A methionine, with its long, flexible, sulfur-bearing side chain, sits on a beta strand of the bacterial flagellar protein FlhE. This protein is our target, and we are comparing variants of a 64-residue minibinder against it. Nothing here has been measured, and every structure and every effect on binding is a model's prediction.

The target: MVMAAAVLLGAFGAVPSVQAGSAAVMMSVESVTIRERGEWYTRKLAIGPAVRDSGLMAPERTRIGAIHWRYHLPSAPGEWQVMLCQASHCALLDARRGKLTLPETILATAPFSLRVYRNGRGVLAPAAQLEDIQLVLEVESLG

The starting binder, our first running best: MKKKYVLKVKEYDLGGKEPTYVHYIEIPSNSDLAKKKFDFLKKEYLESGKKLGLRYEFEEEVKQ

Predicted complex (target, then binder):
């Protein structure tokens, strides 16, 4: 007869553990429309909100160790510049998929943006889309 | 000394026989919850794959 746990519902037994030490958080990013060559287009990245919405960690107490990206752009070899920027420091994303390792001091509340540029001048007809943008964030709680 | 828990993610075009991309998600953790975190992440990849027309397969590894 198995009844003991049900009788002690008030003391349910398990206290929830503290927040997990490490995790991975997936986020999607709204597409960017590129209408002109020679112009930078910027999308702010809502990394803090994504970490908060995951329910795993508070972004104020979370560092980001790495960002895995994937995106899509129409084929134009050598003509696209895509950058992931943390404040004023940018890394070139020179493939449609990859991983960027971050300094240990970067918090999930830090400002991040995605920037895209098509070489040349003049109107891009038809306009291009930087789309299917997905990030996976390797994160760690600071306690 | 610390174990690292690694999820190997294989991405395929739908109907593809070989992956078009392989990457590794690492959780440097002493937590015994790594498997649950990976199960959640797998679900997220599979849902994303449905939207993007991609198929994902996974392998779990532990590194010393």
């Amino acid at each position: 007869m198995v009844m003991a746990a049900a009788v002690l519902l008030g003391a349910f037994g398990a206290v929830p553990s503290v927040q997990a030490g490490s995790a991975a958080v997936m986020m999607s990013v709204e597409s960017v429309t590129i209408r002109e060559r020679g112009e930078w287009y910027t999308r702010k990245l809502a990394i803090g909100p994504a970490v908060r919405d995951s329910g795993l960690m508070a972004p104020e107490r979370t560092r980001i160790g790495a960002i895995h990206w994937r995106y899509h752009l129409p084929s134009a070899p050598g003509e696209w510049q895509v950058m992931l920027c943390q404040a004023s420091h940018c890394a070139l994303l020179d493939a449609r998929r990859g991983k960027l390792t971050l300094p240990e001091t970067i918090l999930a509340t830090a400002p991040f943006s995605l920037r895209v540029y098509r070489n040349g001048r003049g109107v891009l007809a038809p306009a291009a889309q930087l789309e299917d943008i997905q990030l996976v964030l390797e994160v760690e709680s600071l306690g | 000394m610390k174990k690292k828990y690694v999820l190997k993610v294989k991405e395929y075009d739908l109907g593809g026989k070989e992956p078009t991309y392989v990457h590794y998600i690492e959780i440097p953790s002493n937590s015994d919850l790594a498997k649950k975190k990976f199960d959640f992440l797998k679900k997220e990849y599979l849902e994303s794959g449905k939207k993007l027309g991609l198929r994902y397969e996974f392998e779990e590894e532990v590194k010393q």

Can you tell me whether E11L+Y21H leaves predicted binding better or worse than the running best?

Result: Worse. The binder trades a charge on its first strand for a hydrophobic leucine, and a tyrosine on its second for a smaller histidine. Neither this design nor the start can be placed reliably on FlhE, so contacts offer no explanation.

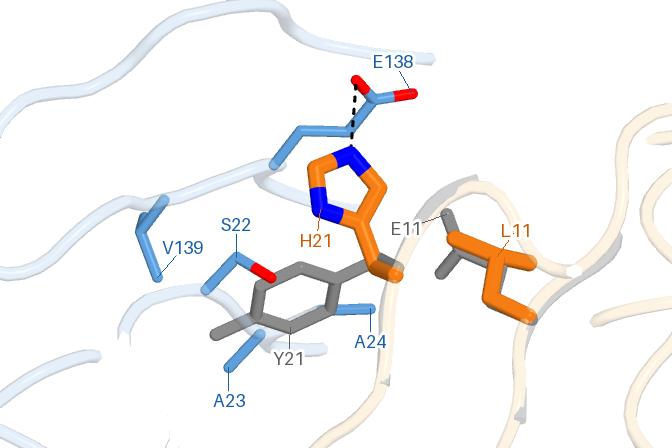
E11L+Y21H near target Ser22, Ala23, Ala24 and Glu138, with the old binder laid onto the new pose, old side chains in gray, new ones in orange and target residues in blue. Here and below, any dashes link polar atoms that lie close in one sampled model; the text goes by what most predictions agree on, which may be fewer bonds.

Does the S48V+L54W variant enhance modelled binding?

Result: No, it reduces it. Valine removes a hydroxyl from the binder's helix, and tryptophan adds bulk to its third strand. The binder's position remains uncertain, and we keep the start.

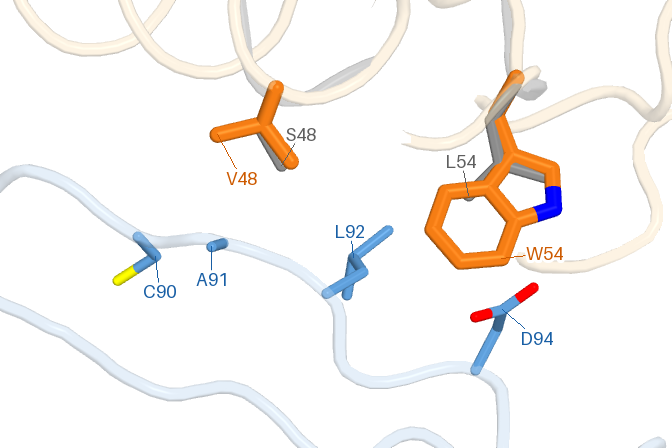
S48V+L54W near target Cys90, Ala91, Leu92 and Asp94, with the old binder overlaid on the new pose.

Should we expect Y21F+Y45F to leave binding intact, or change it?

Result: The predicted change is for the worse. Two binder tyrosines, on the second strand and the helix, keep their rings but lose their hydroxyls. We cannot say which loss matters.

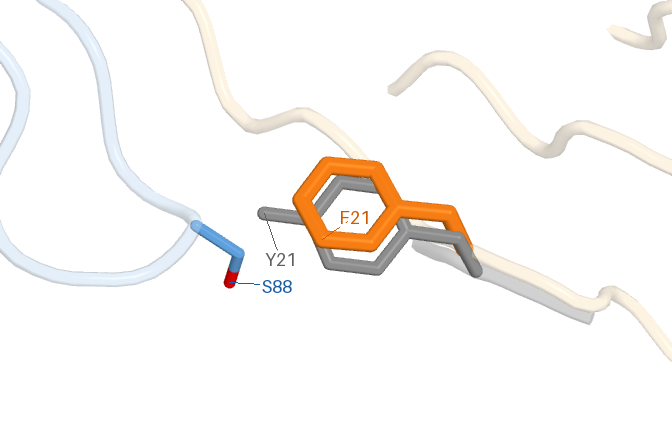
Y21F near target Ser88, with the old binder overlaid on the new pose.

Is Y45L predicted to bind better or worse than the running best?

Result: Worse. Leucine generally suits a helix, but it lacks the broad ring and hydroxyl of binder Tyr45. No dependable pose shows what that costs at the interface.

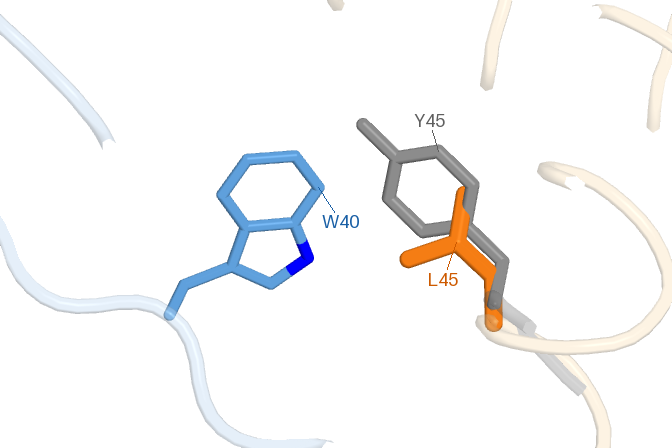
Y45L near target Trp40, with the old binder overlaid on the new pose.

Does I25L enhance computed binding?

Result: No, it weakens it. Beta-branched isoleucine favors strands more than leucine does, so the binder's second strand may suffer, though this is an inference from chemistry alone.

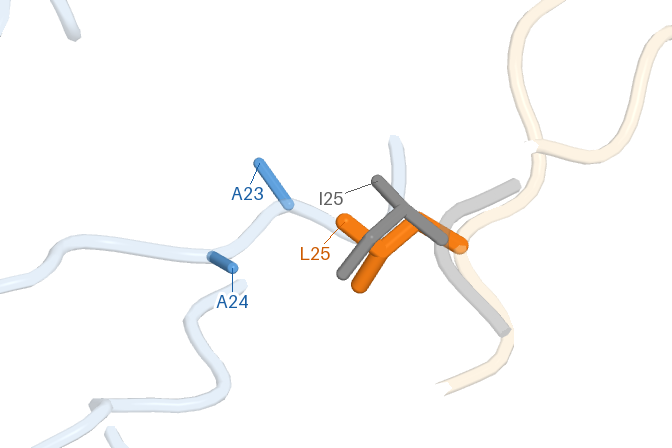
I25L near target Ala23 and Ala24, with the old binder overlaid on the new pose.

Would you expect L46G to preserve binding, or alter it?

Result: Modelled binding gets worse. Glycine removes a side chain from the binder's helix and may loosen it, but the docking is too uncertain to tell us more.

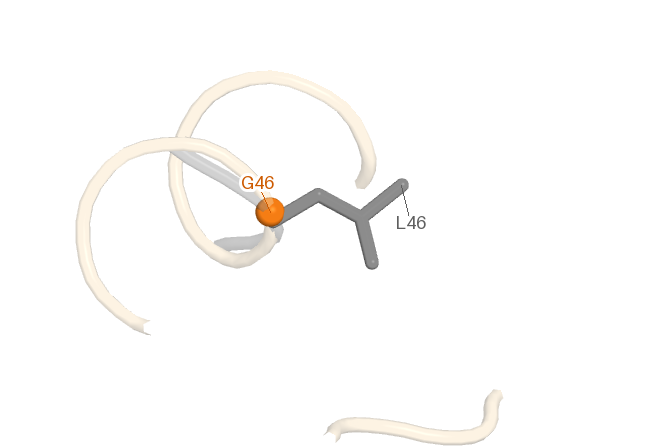
L46G, with the old binder overlaid on the new pose and no target residue close enough to draw.

Does S29M leave predicted binding better or worse?

Result: Worse. A small polar residue in a binder loop becomes long and hydrophobic, again with no trustworthy contacts to interpret.

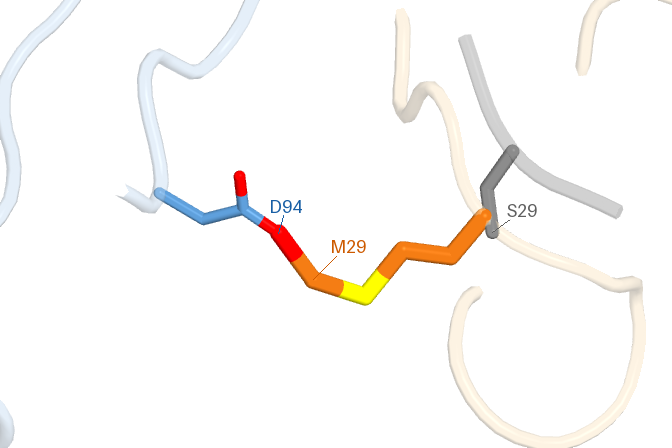
S29M near target Asp94, with the old binder overlaid on the new pose.

Is Y21F+E44D expected to enhance binding?

Result: No, predicted binding falls. The binder's second strand loses a hydroxyl, and an acidic side chain on its helix shortens by one carbon. The pose is unresolved, and the start remains the running best.

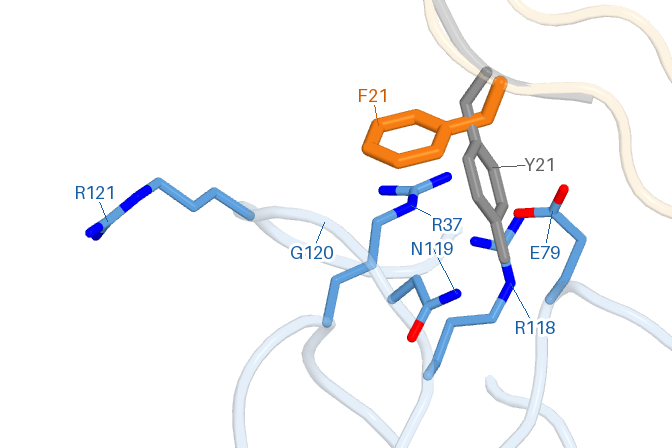
Y21F near target Arg37, Glu79, Arg118 and Arg121, with the old binder overlaid on the new pose.

Should we expect K37T+E44D to leave binding intact, or change it?

Result: Predicted binding changes greatly for the better, and this design becomes the running best. The binder now has a well-defined pose, with its helix against the target's strands. Binder Thr37 rests on target Ala23 and Ala24, while binder Asp44 lies against target Met26, our opening methionine.

Alanines offer a low, nonpolar surface, which plausibly accommodates a compact threonine more easily than a long, charged lysine. Still, neither substitution appears alone, and E44D previously came with Y21F, so we cannot divide the credit. Both are carried forward.

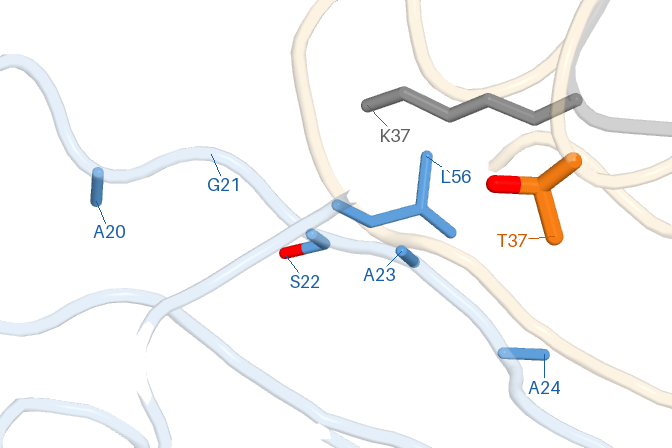
K37T beside target Ser22, Ala23, Ala24 and Leu56.

Can you say whether E11K leaves modelled binding better or worse than the running best?

Result: Far worse. Glu11, on the binder's first strand, forms a salt bridge with target Arg97, and with lysine there the binder no longer docks convincingly. The likely reason is that reversing the charge turns attraction into repulsion.

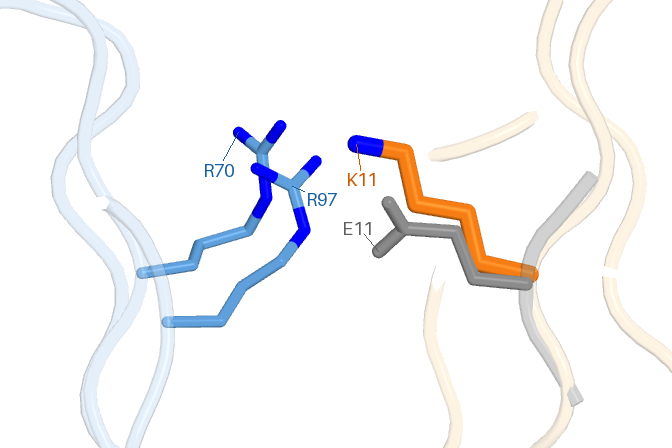
E11K near target Arg70 and Arg97, with the variant laid onto the earlier design's pose.

Does the Y45F variant enhance predicted binding?

Result: No, it reduces it sharply. On the binder's helix, Tyr45 lies against target Met26, and phenylalanine keeps that contact while also reaching target Val136. Elsewhere, binder Ser29 loses its hydrogen bond to the backbone of target Ser22, and binder Leu52 leaves target Arg70.

Only a hydroxyl has been removed, and the local contacts do not explain its importance. Perhaps it helps set the binder's shape or angle of approach.

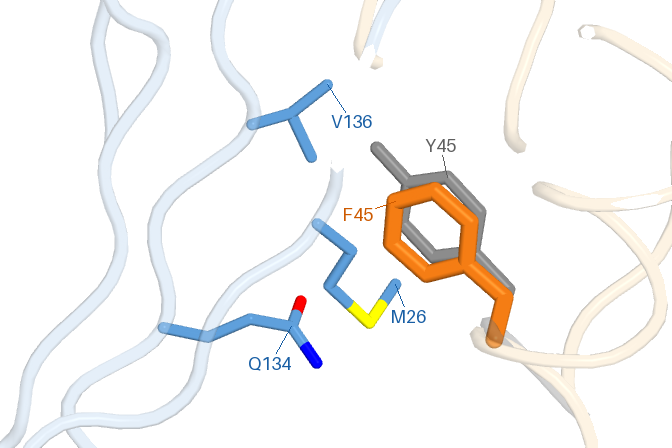
Y45F beside target Met26, Gln134 and Val136.

Would you expect Y45F+S48Q to preserve binding, or alter it?

Result: Computed binding becomes much worse. Binder Phe45 again meets target Met26 and Val136, and binder Leu52 again loses target Arg70. A helical turn from position 45, Ser48 hydrogen-bonds to target Gln134, whereas glutamine only grazes that residue and target Ser28. It may be too long to make the bond, but Y45F is already very costly alone, so the share of S48Q is unknown.

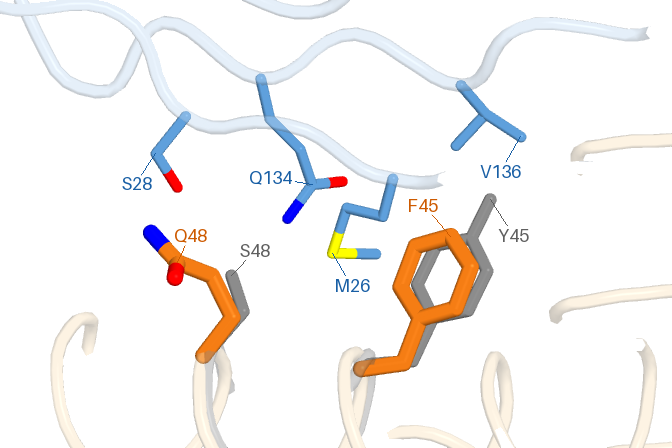
Y45F+S48Q beside target Met26, Ser28, Gln134 and Val136.

Is Y24F+Y45I predicted to bind better or worse than the running best?

Result: Far worse, and the pose becomes unreliable. Before the change, Tyr24 on the binder's second strand merely brushes target His68 and Glu138, while binder Tyr45 rests on target Met26. Replacing that helical ring with beta-branched isoleucine seems the likelier cause, although the pair cannot be separated.

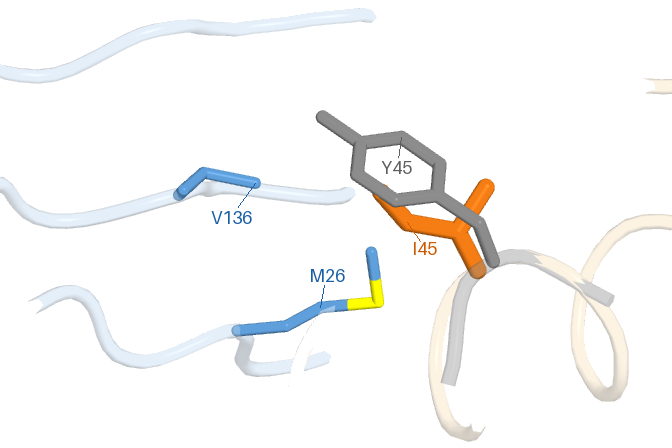
Y45I near target Met26 and Val136, with the variant laid onto the earlier design's pose.

Does S29D+Y45M enhance modelled binding?

Result: No, it weakens it greatly, and no clear pose survives. In the binder's loop, a charged aspartate replaces the serine that hydrogen-bonds to the backbone of target Ser22. In its helix, a flexible chain replaces the ring lying on target Met26. Either could be responsible, and K37T+E44D stays the running best.

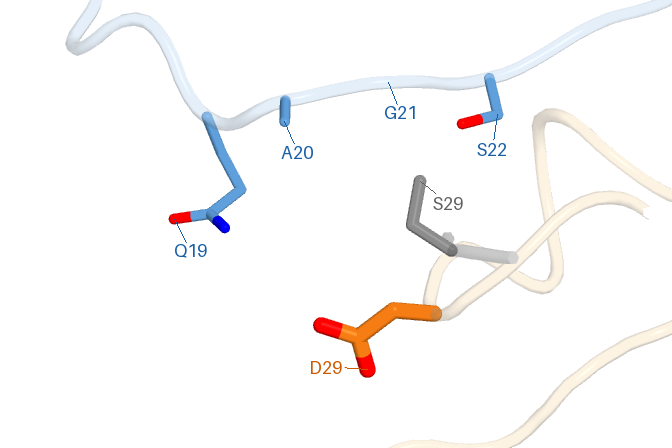
S29D near target Ala20, Gly21 and Ser22, with the variant laid onto the earlier design's pose.

Should we expect T37S to leave binding intact, or change it?

Result: Predicted binding improves greatly, giving a new running best. Threonine at this position on the binder's helix sits against target Ala23 and Ala24. Serine, smaller by a methyl group, keeps the Ala23 contact and hydrogen-bonds to the backbone of Ala24. Losing the methyl probably lets the hydroxyl approach the strand more favorably.

Nearby contacts shift too. Binder Ile27 now meets target Glu138, and binder Asn30 touches target Gly21 and hydrogen-bonds to the backbone of target Ser22. Binder Ser29 gives up its own bond to that backbone, and binder Leu33 no longer leans on target Ser22.

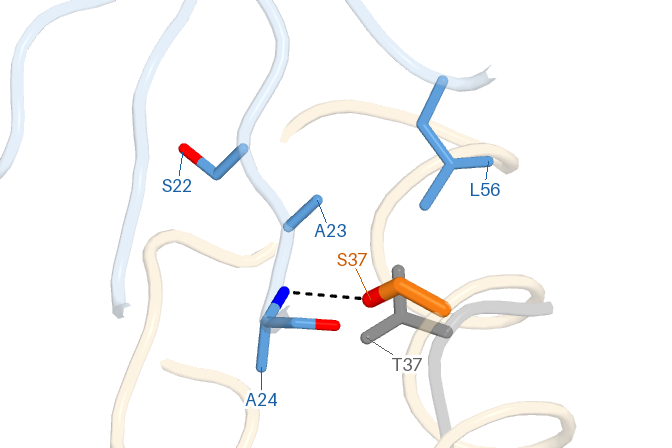
T37S beside target Ser22, Ala23, Ala24 and Leu56.

Does Y21E+Y45F leave computed binding better or worse than the running best?

Result: Far worse. On the binder's second strand, Glu21 lies against target Arg97 as tyrosine does, without forming a salt bridge. Binder Phe45 contacts target Met26 and Val136, both of which Tyr45 reaches in the running best. Binder Glu11 even gains a salt bridge to target Arg70, and binder His23 meets target Arg97. These contacts do not account for the decline, though it agrees with the result for Y45F alone.

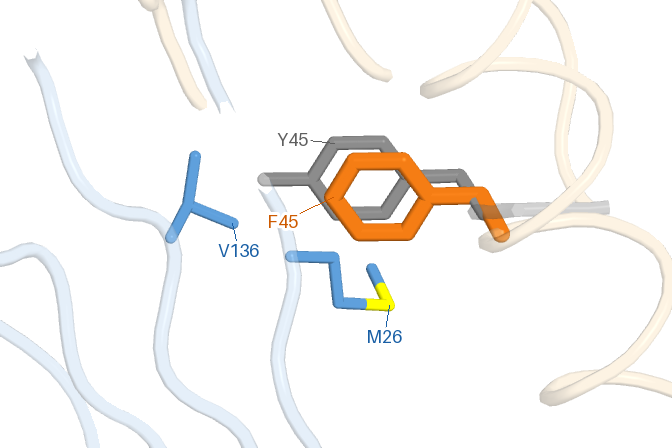
Y45F beside target Met26 and Val136.

Is H23Q expected to enhance binding?

Result: No, predicted binding is about unaltered, and we keep His23. This residue on the binder's second strand only skims target His68, whereas glutamine rests against it and makes a hydrogen bond. The new bond may simply replace one with water, leaving little net gain.

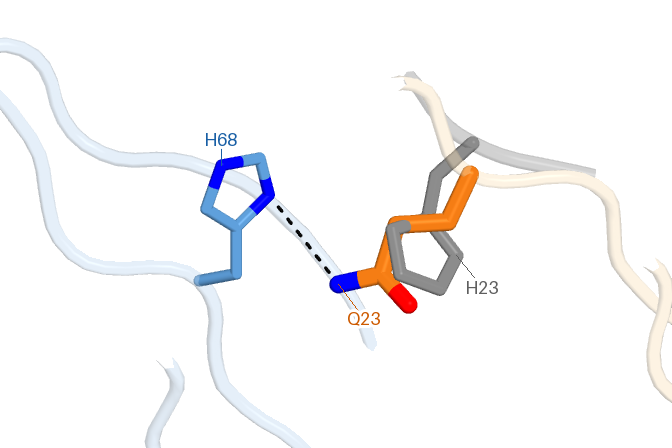
H23Q beside target His68.

Would you expect F38A+D44S to preserve binding, or alter it?

Result: Modelled binding changes for the worse. On the binder's helix, Phe38 covers target Ala24, but alanine makes no lasting contact, while Ser44 still touches target Met26 as aspartate does. Binder Ile27 exchanges target Glu138 for Ala24, and binder Asn30 loses its hydrogen bonds to target Ser22. The missing ring is a plausible cause, but D44S may contribute.

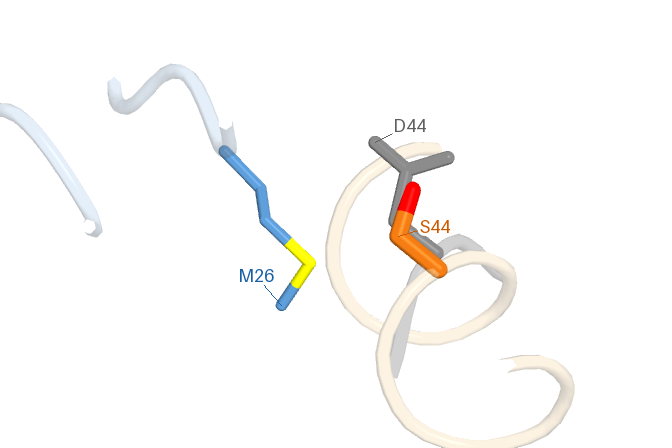
D44S beside target Met26.

The best design overall differs from the start by K37S+E44D. It has a confidently modelled interface and is predicted to bind far better.

Its sequence: MKKKYVLKVKEYDLGGKEPTYVHYIEIPSNSDLAKKSFDFLKKDYLESGKKLGLRYEFEEEVKQ

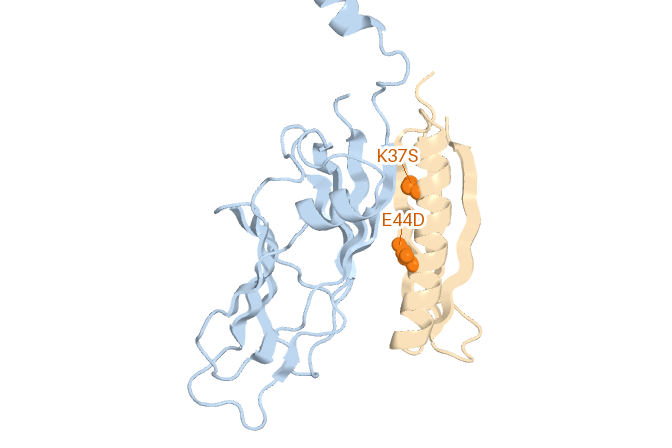
The whole final complex, with the target in pale blue, the binder in pale orange and the side chains of K37S+E44D as orange spheres.

What, then, does FlhE want from a binder? The predictions favor a helix laid against its strands, with a small hydroxyl-bearing residue at binder position 37, preferably serine, to fit over target Ala23 and bond to the backbone of target Ala24. Around target Met26 they favor binder Leu41, Asp44 and Tyr45. The evidence is strongest for the tyrosine, since every design replacing it fares worse, while Leu41 is never varied and the separate value of Asp44 is unknown.

Polar partners surround this core. The predictions favor an acid at binder position 11 facing target Arg97, and the best model has binder Asn30 and Ser48 hydrogen-bonding to target Ser22 and Gln134, respectively. It also sets hydrophobic binder side chains against the target: Ile25 on His68, Val136 and Glu138, Ile27 on Ser22, Ala23 and Glu138, Leu33 and Phe40 on Leu56, Phe38 on Ala24, and Leu52 on Arg70.

The predictions argue against a positive charge at binder position 11, extra bulk at 37, removing the hydroxyl at 45 and, less certainly, trimming the ring at 38. They also caution against chasing contacts for their own sake, because a design can gain a hydrogen bond or a salt bridge without any gain in expected binding.